Biochemist: The target is a carrier domain-containing protein from Desulfovibrionaceae: MKELEELKSRLRNCLHTILELEPDLDDIELSHDLRDEFGMLKMLIERINEMELVEDDVARIESATVSFLEELQLPMSHVKVAAERRRFLQ

The starting antibody Fv, numbered sequentially along each chain, is: VH: EVQLQQSGAELVKAGASVKLSCPASGLRLGIYFLHWVKQRPEQGLEWIGRILLVFRDTKFDPKFQGKATITADTSSNTAYLQLSSLTSEDTAVYYCARQTLSHFKYWGQGTTLTVSS VL: DIQMTQSSSSFSVSLGDRVTITCKATEDIDNNLAWYQQKPGSAPRLLISGASNLHTGVPSRFSGSGSGKDYTLSITSLQTEDVATYYCQQADPDSATFGGGTKLEIK

Computed backbone of the complex, before any changes:
């Protein structure tokens, strides 16, 4: 009960961190696949309350998010992206 | 035109199992549905099931419960369809497709499976 | 589960014809409907999403319409390359289902 709500909160925070970067990526050419993935992110956030989550599920998306943020940092010189990465890793 | 490179044709004996593969790159986060679709010779499209890649969560058409298993390996960026206890009814082309919101946007070229007696 | 029915399995058509293909769902699917074209030996190709949204690169002679349970795909001024089988689909990711297909054949 409390554990499930904590997992949902972690997942929601993770996905919102990624979505907050979307406007900052306007000046970088993104693949069509990445733009499609942002659309799916928005849908997933709306479905979080309906999800049954376990620790492994959330840890996997958190790890993928860290990798995503690290990759974006290489093609972008952007202080906001670096700050979000550090906060997420804490 | 074809965006998903599926594994090559298979010829297998009845009673055996087969495992077909399709690219399942994470697109960084793996937040998409990857579907498998069956088409027997001269027949229509049948939905088998799908996996939500990031959570490895699967759903199947009831007709394929117990026949089909869908898995994914994120380290190799590959999704798999396993079919068990093969019969001549399993002879078909098997497509993978990636769903974007309300439609299957990307399709594989299809893998032909032939089940021999 | 939602079933999708295409009432005609085939049409005999002539070049230049206007062709209308219908698709009916057993439940209201709120325009969550896609149309695909398939030629022999090839994978299906998306034509229409969301009942009426033409996919990039699809000729404007294709159009989709409908709501609720009843949907149509229209082809105006049929071309040789339009001879194919057409499938409707409701794309619920937990139970996607296809119509039985409608094959266009030249008279």
């Amino acid at each position: 009960m409390k554990e499930l709500e904590e997992l949902k909160s972690r997942l929601r925070n993770c996905l919102h961190t990624i979505l907050e970067l979307e406007p900052d990526l306007d000046d970088i050419e993104l693949s069509h696949d990445l733009r499609d993935e942002f659309g799916m992110l928005k849908m997933l956030i709306e479905r979080i309350n309906e999800m049954e989550l376990v620790e492994d599920d959330v840890a996997r998306i958190e790890s993928a998010t860290v990798s995503f943020l690290e990759e974006l940092q290489l093609p972008m010189s952007h202080v906001k992206v670096a700050a979000e990465r550090r906060r997420f890793l804490q | 035109e074809v965006q998903l490179q599926q594994s090559g044709a298979e010829l297998v004996k009845a009673g055996a199992s087969v495992k077909l593969s399709c690219p399942a790159s994470g697109l960084r986060l793996g937040i998409y549905f990857l579907h498998w679709v069956k088409q027997r010779p001269e027949q229509g499209l049948e939905w088998i099931g799908r996996i939500l890649l990031v959570f490895r969560d699967t759903k199947f058409d009831p007709k394929f419960q117990g026949k089909a298993t869908i898995t994914a390996d994120t380290s190799s960026n590959t999704a798999y369809l396993q079919l068990s206890s093969l019969t001549s009814e399993d002879t078909a082309v098997y497509y993978c497709a990636r769903q974007t919101l309300s439609h299957f946007k990307y399709w594989g070229q299809g893998t032909t499976l032939t089940v021999s007696s | 589960d939602i079933q999708m029915t295409q009432s005609s399995s085939s049409f005999s058509v002539s070049l230049g014809d206007r062709v209308t293909i219908t698709c009916k769902a057993t439940e209201d699917i709120d325009n969550n409907l896609a149309w695909y074209q398939q030629k022999p030996g090839s994978a299906p190709r998306l034509l229409i999403s969301g009942a009426s949204n033409l996919h990039t690169g699809v000729p404007s002679r294709f159009s989709g319409s409908g709501s609720g349970k009843d949907y149509t795909l229209s082809i105006t001024s049929l071309q040789t390359e339009d001879v194919a089988t057409y499938y409707c689909q409701q794309a619920d990711p937990d139970s996607a289902t296809f119509g039985g297909g409608t094959k266009l054949e030249i008279k």

Where do they meet?

Structural biologist: On a mostly helical surface, where the target's hydrophobic M40, L41, L44 and I61 lie among charged residues such as D33, E37, R47 and E71. All structures here, and all verdicts on binding, are calculated rather than measured.

Biochemist: Take heavy-chain L29I with F55I. L29 touches target E37 and A64, while F55 rests against L11, L44, M51, L53 and D57.

Structural biologist: Computed binding is essentially unchanged, so the parent sequence stays. I29 keeps the backbone hydrogen bond to E37 and trades A64 for F68. The smaller I55 loses L11 and L44; gains and losses may cancel.

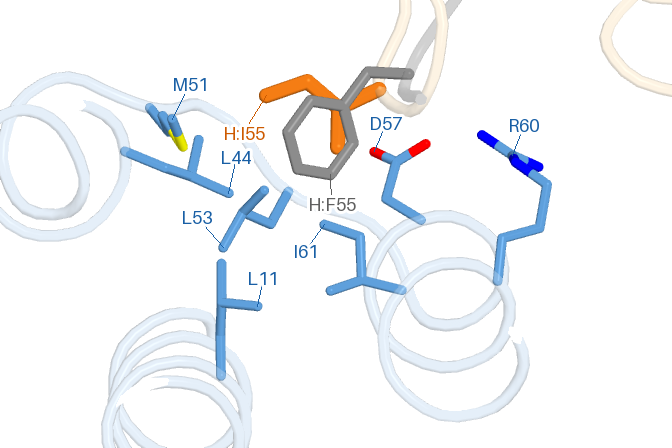
Heavy-chain F55I near target L11, L44, M51 and L53, with the old side chain gray, the new orange and the target blue. Throughout, dashed lines are the polar contacts of just the one model drawn; only those that persist from model to model count as bonds in the text.

Biochemist: What about heavy-chain T100V with light-chain D94L? T100 touches target D36, and D94 forms a salt bridge with R47.

Structural biologist: The pair is computed to be unfavorable, with no reliable pose. Both replace polar groups beside target charges with hydrocarbon, a plausible cost.

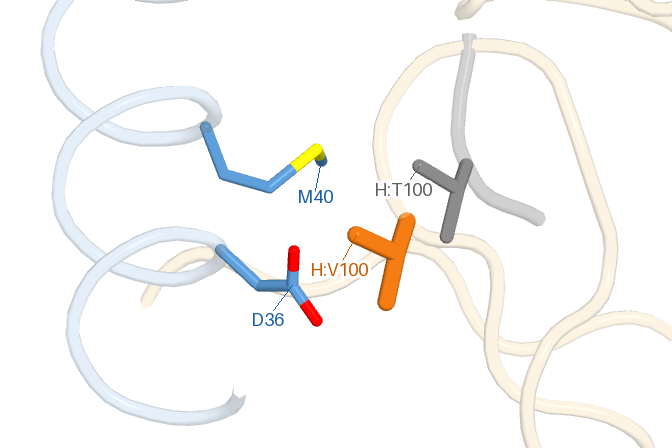
Heavy-chain T100V near target D36 and M40.

Biochemist: And heavy-chain I31V with F55I? I31 contacts target M40, L41, L44 and I61, near F55's patch.

Structural biologist: Predicted binding holds level, and the parent sequence stays. V31 retains only M40, and I55 only M51 and L53. Heavy-chain T74 picks up target R60, but the contacts hardly explain this tolerance.

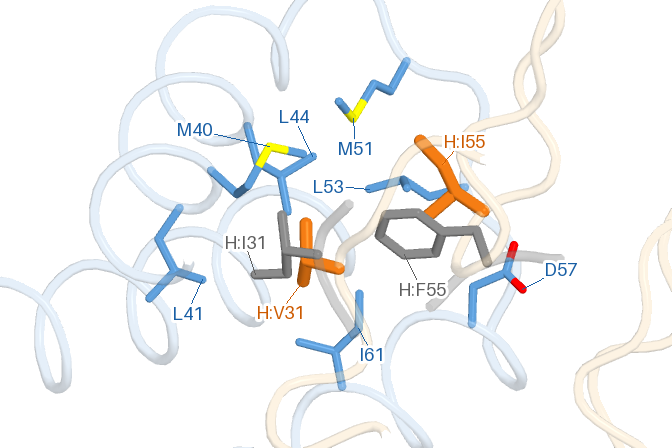
Heavy-chain F55I and I31V near target M40, L44, M51 and L53.

Biochemist: Suppose those nonpolar contacts at heavy-chain 29 and 31 change through L29K and I31W.

Structural biologist: That mutant is a poorer predicted binder and has no dependable pose. Lysine may bring charge into a greasy spot, or tryptophan may be too bulky.

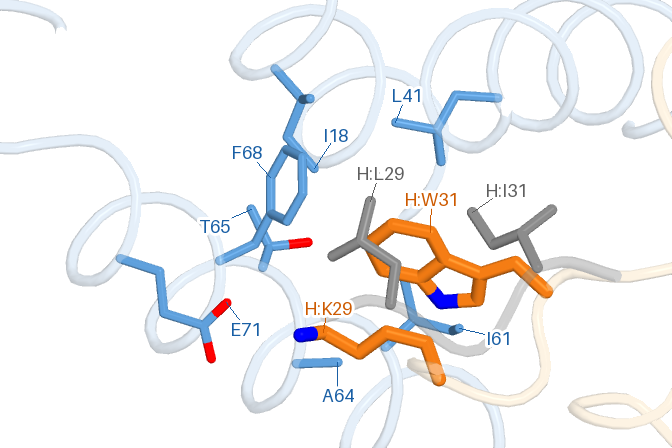
Heavy-chain I31W and L29K near target L41, I61, A64 and F68.

Biochemist: How about heavy-chain I31V with L52I? I31 lies on the hydrophobic patch, and L52 has no consistent target contact.

Structural biologist: The modelled interface improves greatly, and this becomes the parent sequence. V31 sits on target L41 and L44, and heavy-chain I52 and F33 also reach L44. Heavy-chain R28 gains a backbone hydrogen bond to E37, and light-chain D92 a salt bridge to R47. The branched pair may seat the loops better, though neither mutation is isolated.

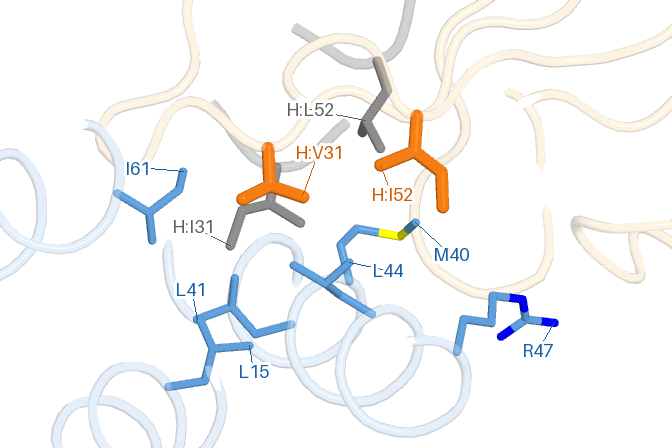
Heavy-chain I31V and L52I near target M40, L41 and L44.

Biochemist: Then heavy-chain R28K with I52V? Besides bonding to target E37, R28 lies against F68 and pairs with E71. I52 touches L44.

Structural biologist: Computed binding goes down sharply, and no trustworthy pose emerges. Valine may fall short of L44, and lysine lacks arginine's flat guanidinium group.

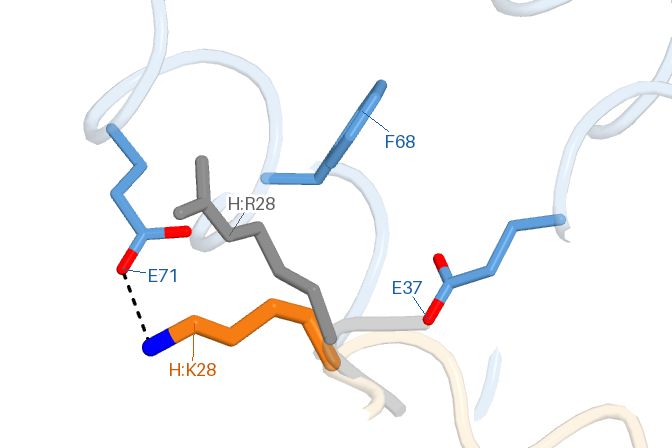
Heavy-chain R28K near target E37, F68 and E71.

Biochemist: Heavy-chain L27 now touches target E37, and K59 pairs with E50. What do L27N and K59P do?

Structural biologist: They are strongly disfavored by the calculation. N27 still touches E37, but P59 loses the salt bridge, and heavy-chain R28 and L29 lose their backbone bonds to E37. The first heavy-chain loop seems to slip.

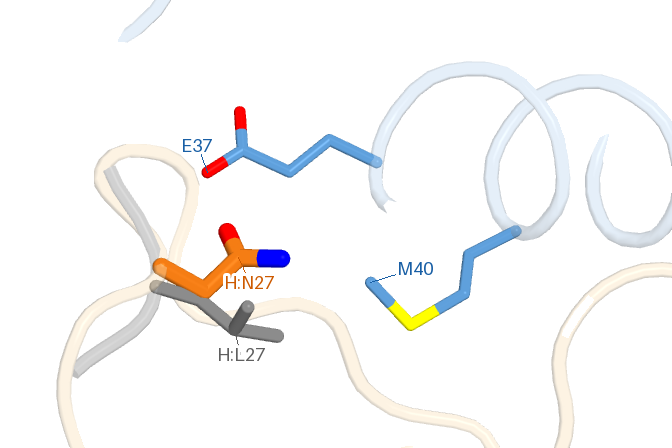
Heavy-chain L27N near target E37 and M40.

Biochemist: What if heavy-chain R28K, at the contact with target E37, F68 and E71, accompanies V31P, where valine touches L41 and L44?

Structural biologist: This is a much poorer predicted binder. K28 keeps E71 but loses F68 and E37, while P31 trades L41 for I61. Heavy-chain L29 also loses its E37 bond, so either mutation may disturb the loop.

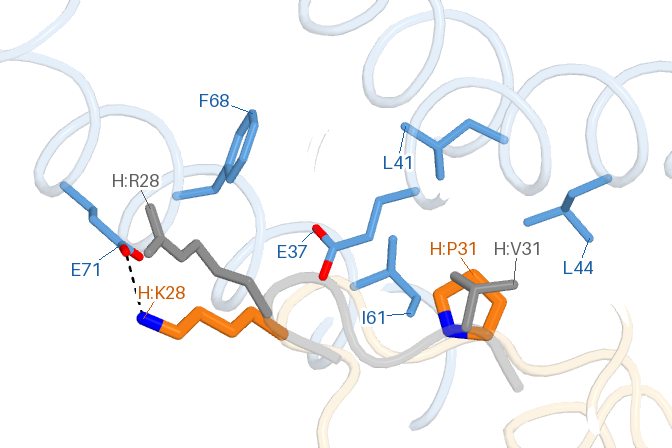
Heavy-chain R28K and V31P near target E37, L44, F68 and E71.

Biochemist: Consider heavy-chain L29I with L101R. L29 now packs against target I18, L41 and F68, and L101 against G39.

Structural biologist: Computed binding goes up, and both mutations enter the parent sequence. I29 keeps those contacts and the E37 backbone bond, and adds packing against E37. R101 only grazes D36, M40 and M43. Snugger packing or positive charge near D36 might help.

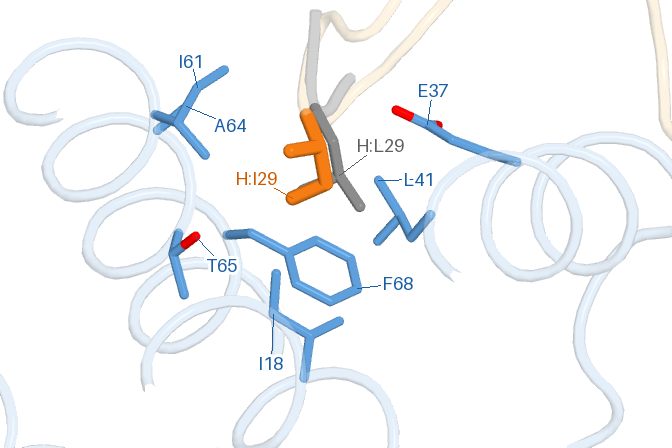
Heavy-chain L29I near target I18, E37, L41 and F68.

Biochemist: And heavy-chain I29E with T100R, changing the residue in that pocket and the one against target D36?

Structural biologist: The pair is computed to be highly unfavorable, without a credible pose. Glutamate would put negative charge among hydrophobic residues and beside E37, although R100 could contribute too.

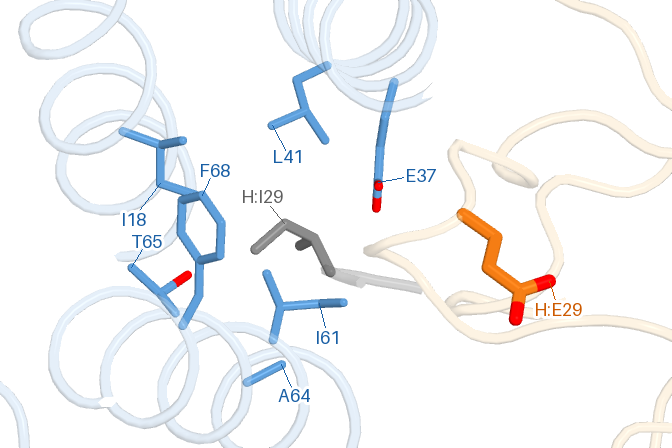
Heavy-chain I29E, laid onto the parent sequence's pose, near target I18, E37, L41 and F68.

Biochemist: Heavy-chain G30 hydrogen-bonds to target E37 through its backbone, and F55 still covers L11, L44, M51, L53 and D57. What of G30S with F55I?

Structural biologist: The modelled interface deteriorates badly. S30 merely brushes E37 and M40, heavy-chain R28 loses E37's hydrogen bond and F68, and I55 loses L11 and L44. Earlier F55I mutants were neutral, so I suspect the serine, though the background differs.

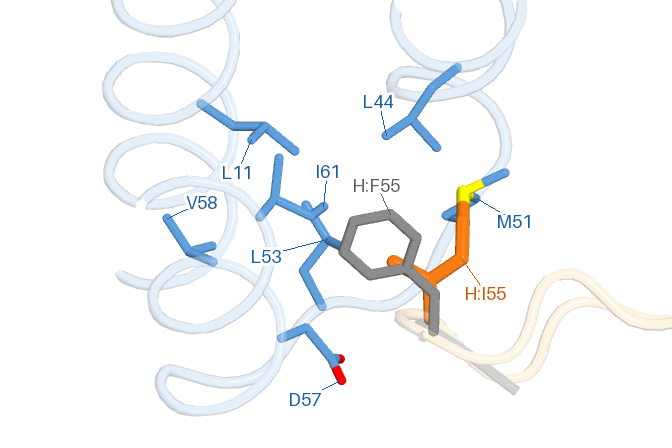
Heavy-chain F55I near target L11, L44, M51 and L53.

Biochemist: What about heavy-chain G30N, at that same E37 bond, with V54I, where valine touches target I61?

Structural biologist: Computed binding drops steeply. N30 has no lasting contact, while I54 touches R60 and I61. Heavy-chain R56 ends up near the like-charged R60. Perhaps the loop needs glycine's small size or backbone freedom.

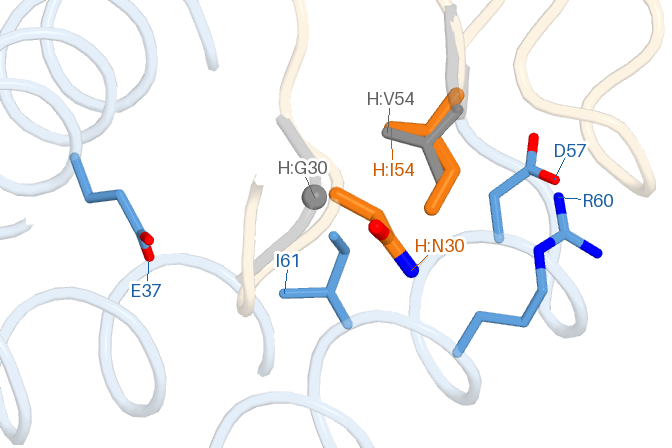
Heavy-chain V54I and G30N near target E37, R60 and I61.

Biochemist: Heavy-chain R56 forms a salt bridge with target D57, and light-chain D94 with R47. How do R56N and D94E fare?

Structural biologist: The calculation heavily disfavors them and gives no reliable pose. Asparagine removes a charge, and glutamate's extra length may misplace the other.

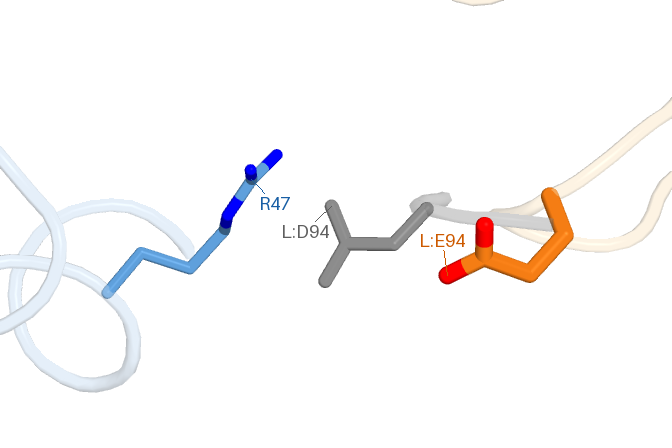
Light-chain D94E near target R47.

Biochemist: And heavy-chain T100Y with light-chain P93L? T100 touches target D36, and P93 lies against M43 and R47.

Structural biologist: This mutant is a poorer predicted binder. Y100 adds M40 and L93 keeps proline's partners, but heavy-chain I52 loses L44 and F33 loses M43. The added bulk may displace the central packing.

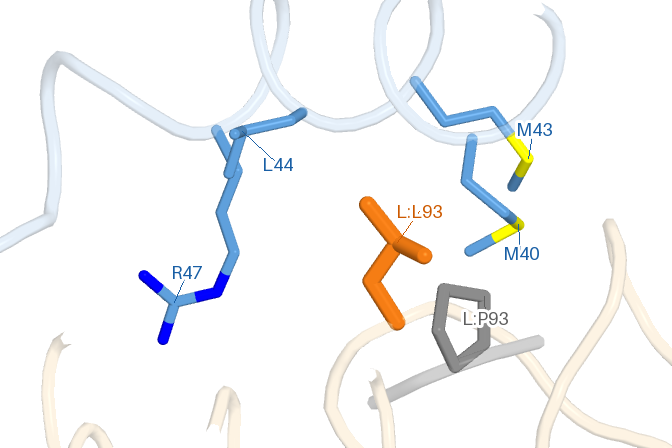
Light-chain P93L near target M40, M43, L44 and R47.

Biochemist: What happens with heavy-chain G30N and I52D, at the contacts with target E37 and L44 respectively?

Structural biologist: Computed binding goes down a long way, with no convincing pose. Aspartate suits a leucine surface poorly, but G30N may share the blame.

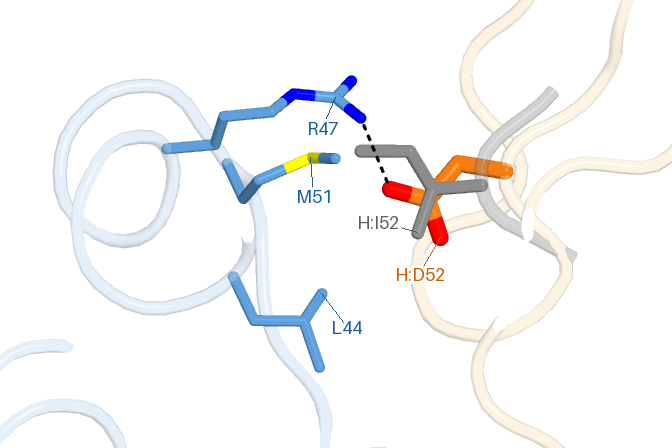
Heavy-chain I52D near target L44, R47 and M51.

Biochemist: Take heavy-chain R28K with Y106F. R28 holds target E37, F68 and E71, and Y106 hydrogen-bonds to D33.

Structural biologist: The modelled interface deteriorates markedly. F106 lacks the hydroxyl and loses D33. K28 again keeps only E71, and heavy-chain I29 loses E37 and L41. Charge alone seems insufficient at 28, though R28K never appears by itself.

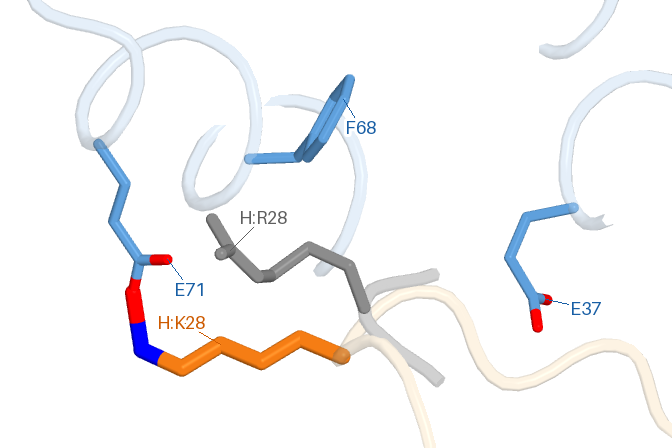
Heavy-chain R28K near target E37, F68 and E71.

Biochemist: What about heavy-chain V54E with light-chain D94G? V54 touches target I61, and D94 pairs with R47.

Structural biologist: They are computed to be very unfavorable. E54 keeps I61 and gains a backbone bond to R60, but G94 loses R47, and heavy-chain R28 loses E37, F68 and E71. Removing the R47 anchor may let the antibody shift.

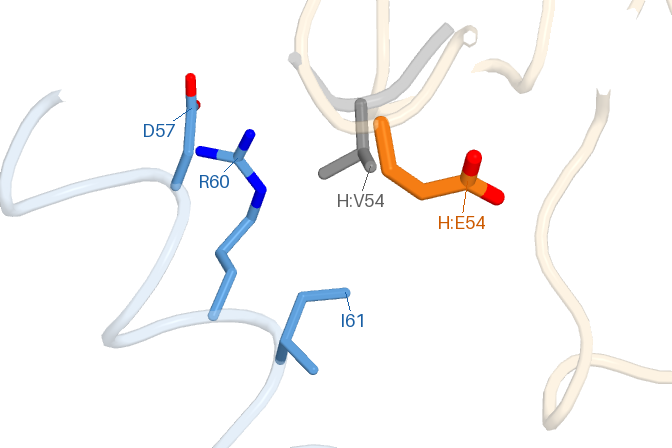
Heavy-chain V54E near target D57, R60 and I61.

Biochemist: Which design is best overall?

Structural biologist: The one carrying heavy-chain L29I, I31V, L52I and L101R. It is a far better predicted binder than the start, with a confidently modelled interface: VH: EVQLQQSGAELVKAGASVKLSCPASGLRIGVYFLHWVKQRPEQGLEWIGRIILVFRDTKFDPKFQGKATITADTSSNTAYLQLSSLTSEDTAVYYCARQTRSHFKYWGQGTTLTVSS VL: DIQMTQSSSSFSVSLGDRVTITCKATEDIDNNLAWYQQKPGSAPRLLISGASNLHTGVPSRFSGSGSGKDYTLSITSLQTEDVATYYCQQADPDSATFGGGTKLEIK

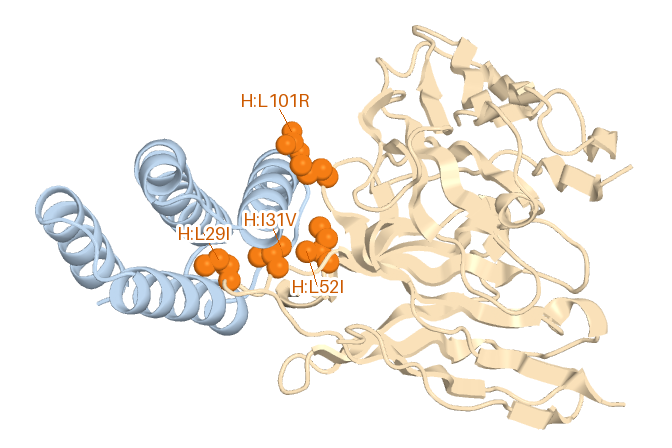
The final complex, with the target pale blue, the antibody pale orange and the changed side chains as orange spheres.

Biochemist: So what does this target want?

Structural biologist: The predictions favor a closely fitted hydrophobic center. On the heavy chain, that means isoleucine at 29 against target I18, L41 and F68, and branched V31 and I52 alongside F33 on L44. F55 covers the M51 patch, although isoleucine there is sometimes tolerated. The backbone of heavy-chain 28 to 30 should hydrogen-bond to E37, with arginine at 28 reaching F68 and E71, and glycine at 30.

Around that center, they favor complementary polar groups: heavy-chain R56 for target D57, K105 and Y106 for the acidic patch at D33 and D36, a small threonine at 100, and light-chain D92 and D94 for R47. Since the mutations come in pairs, individual blame is inferred, but the calculations argue against charge or great bulk in the center, side chains at heavy-chain 30, and giving up the peripheral salt bridges.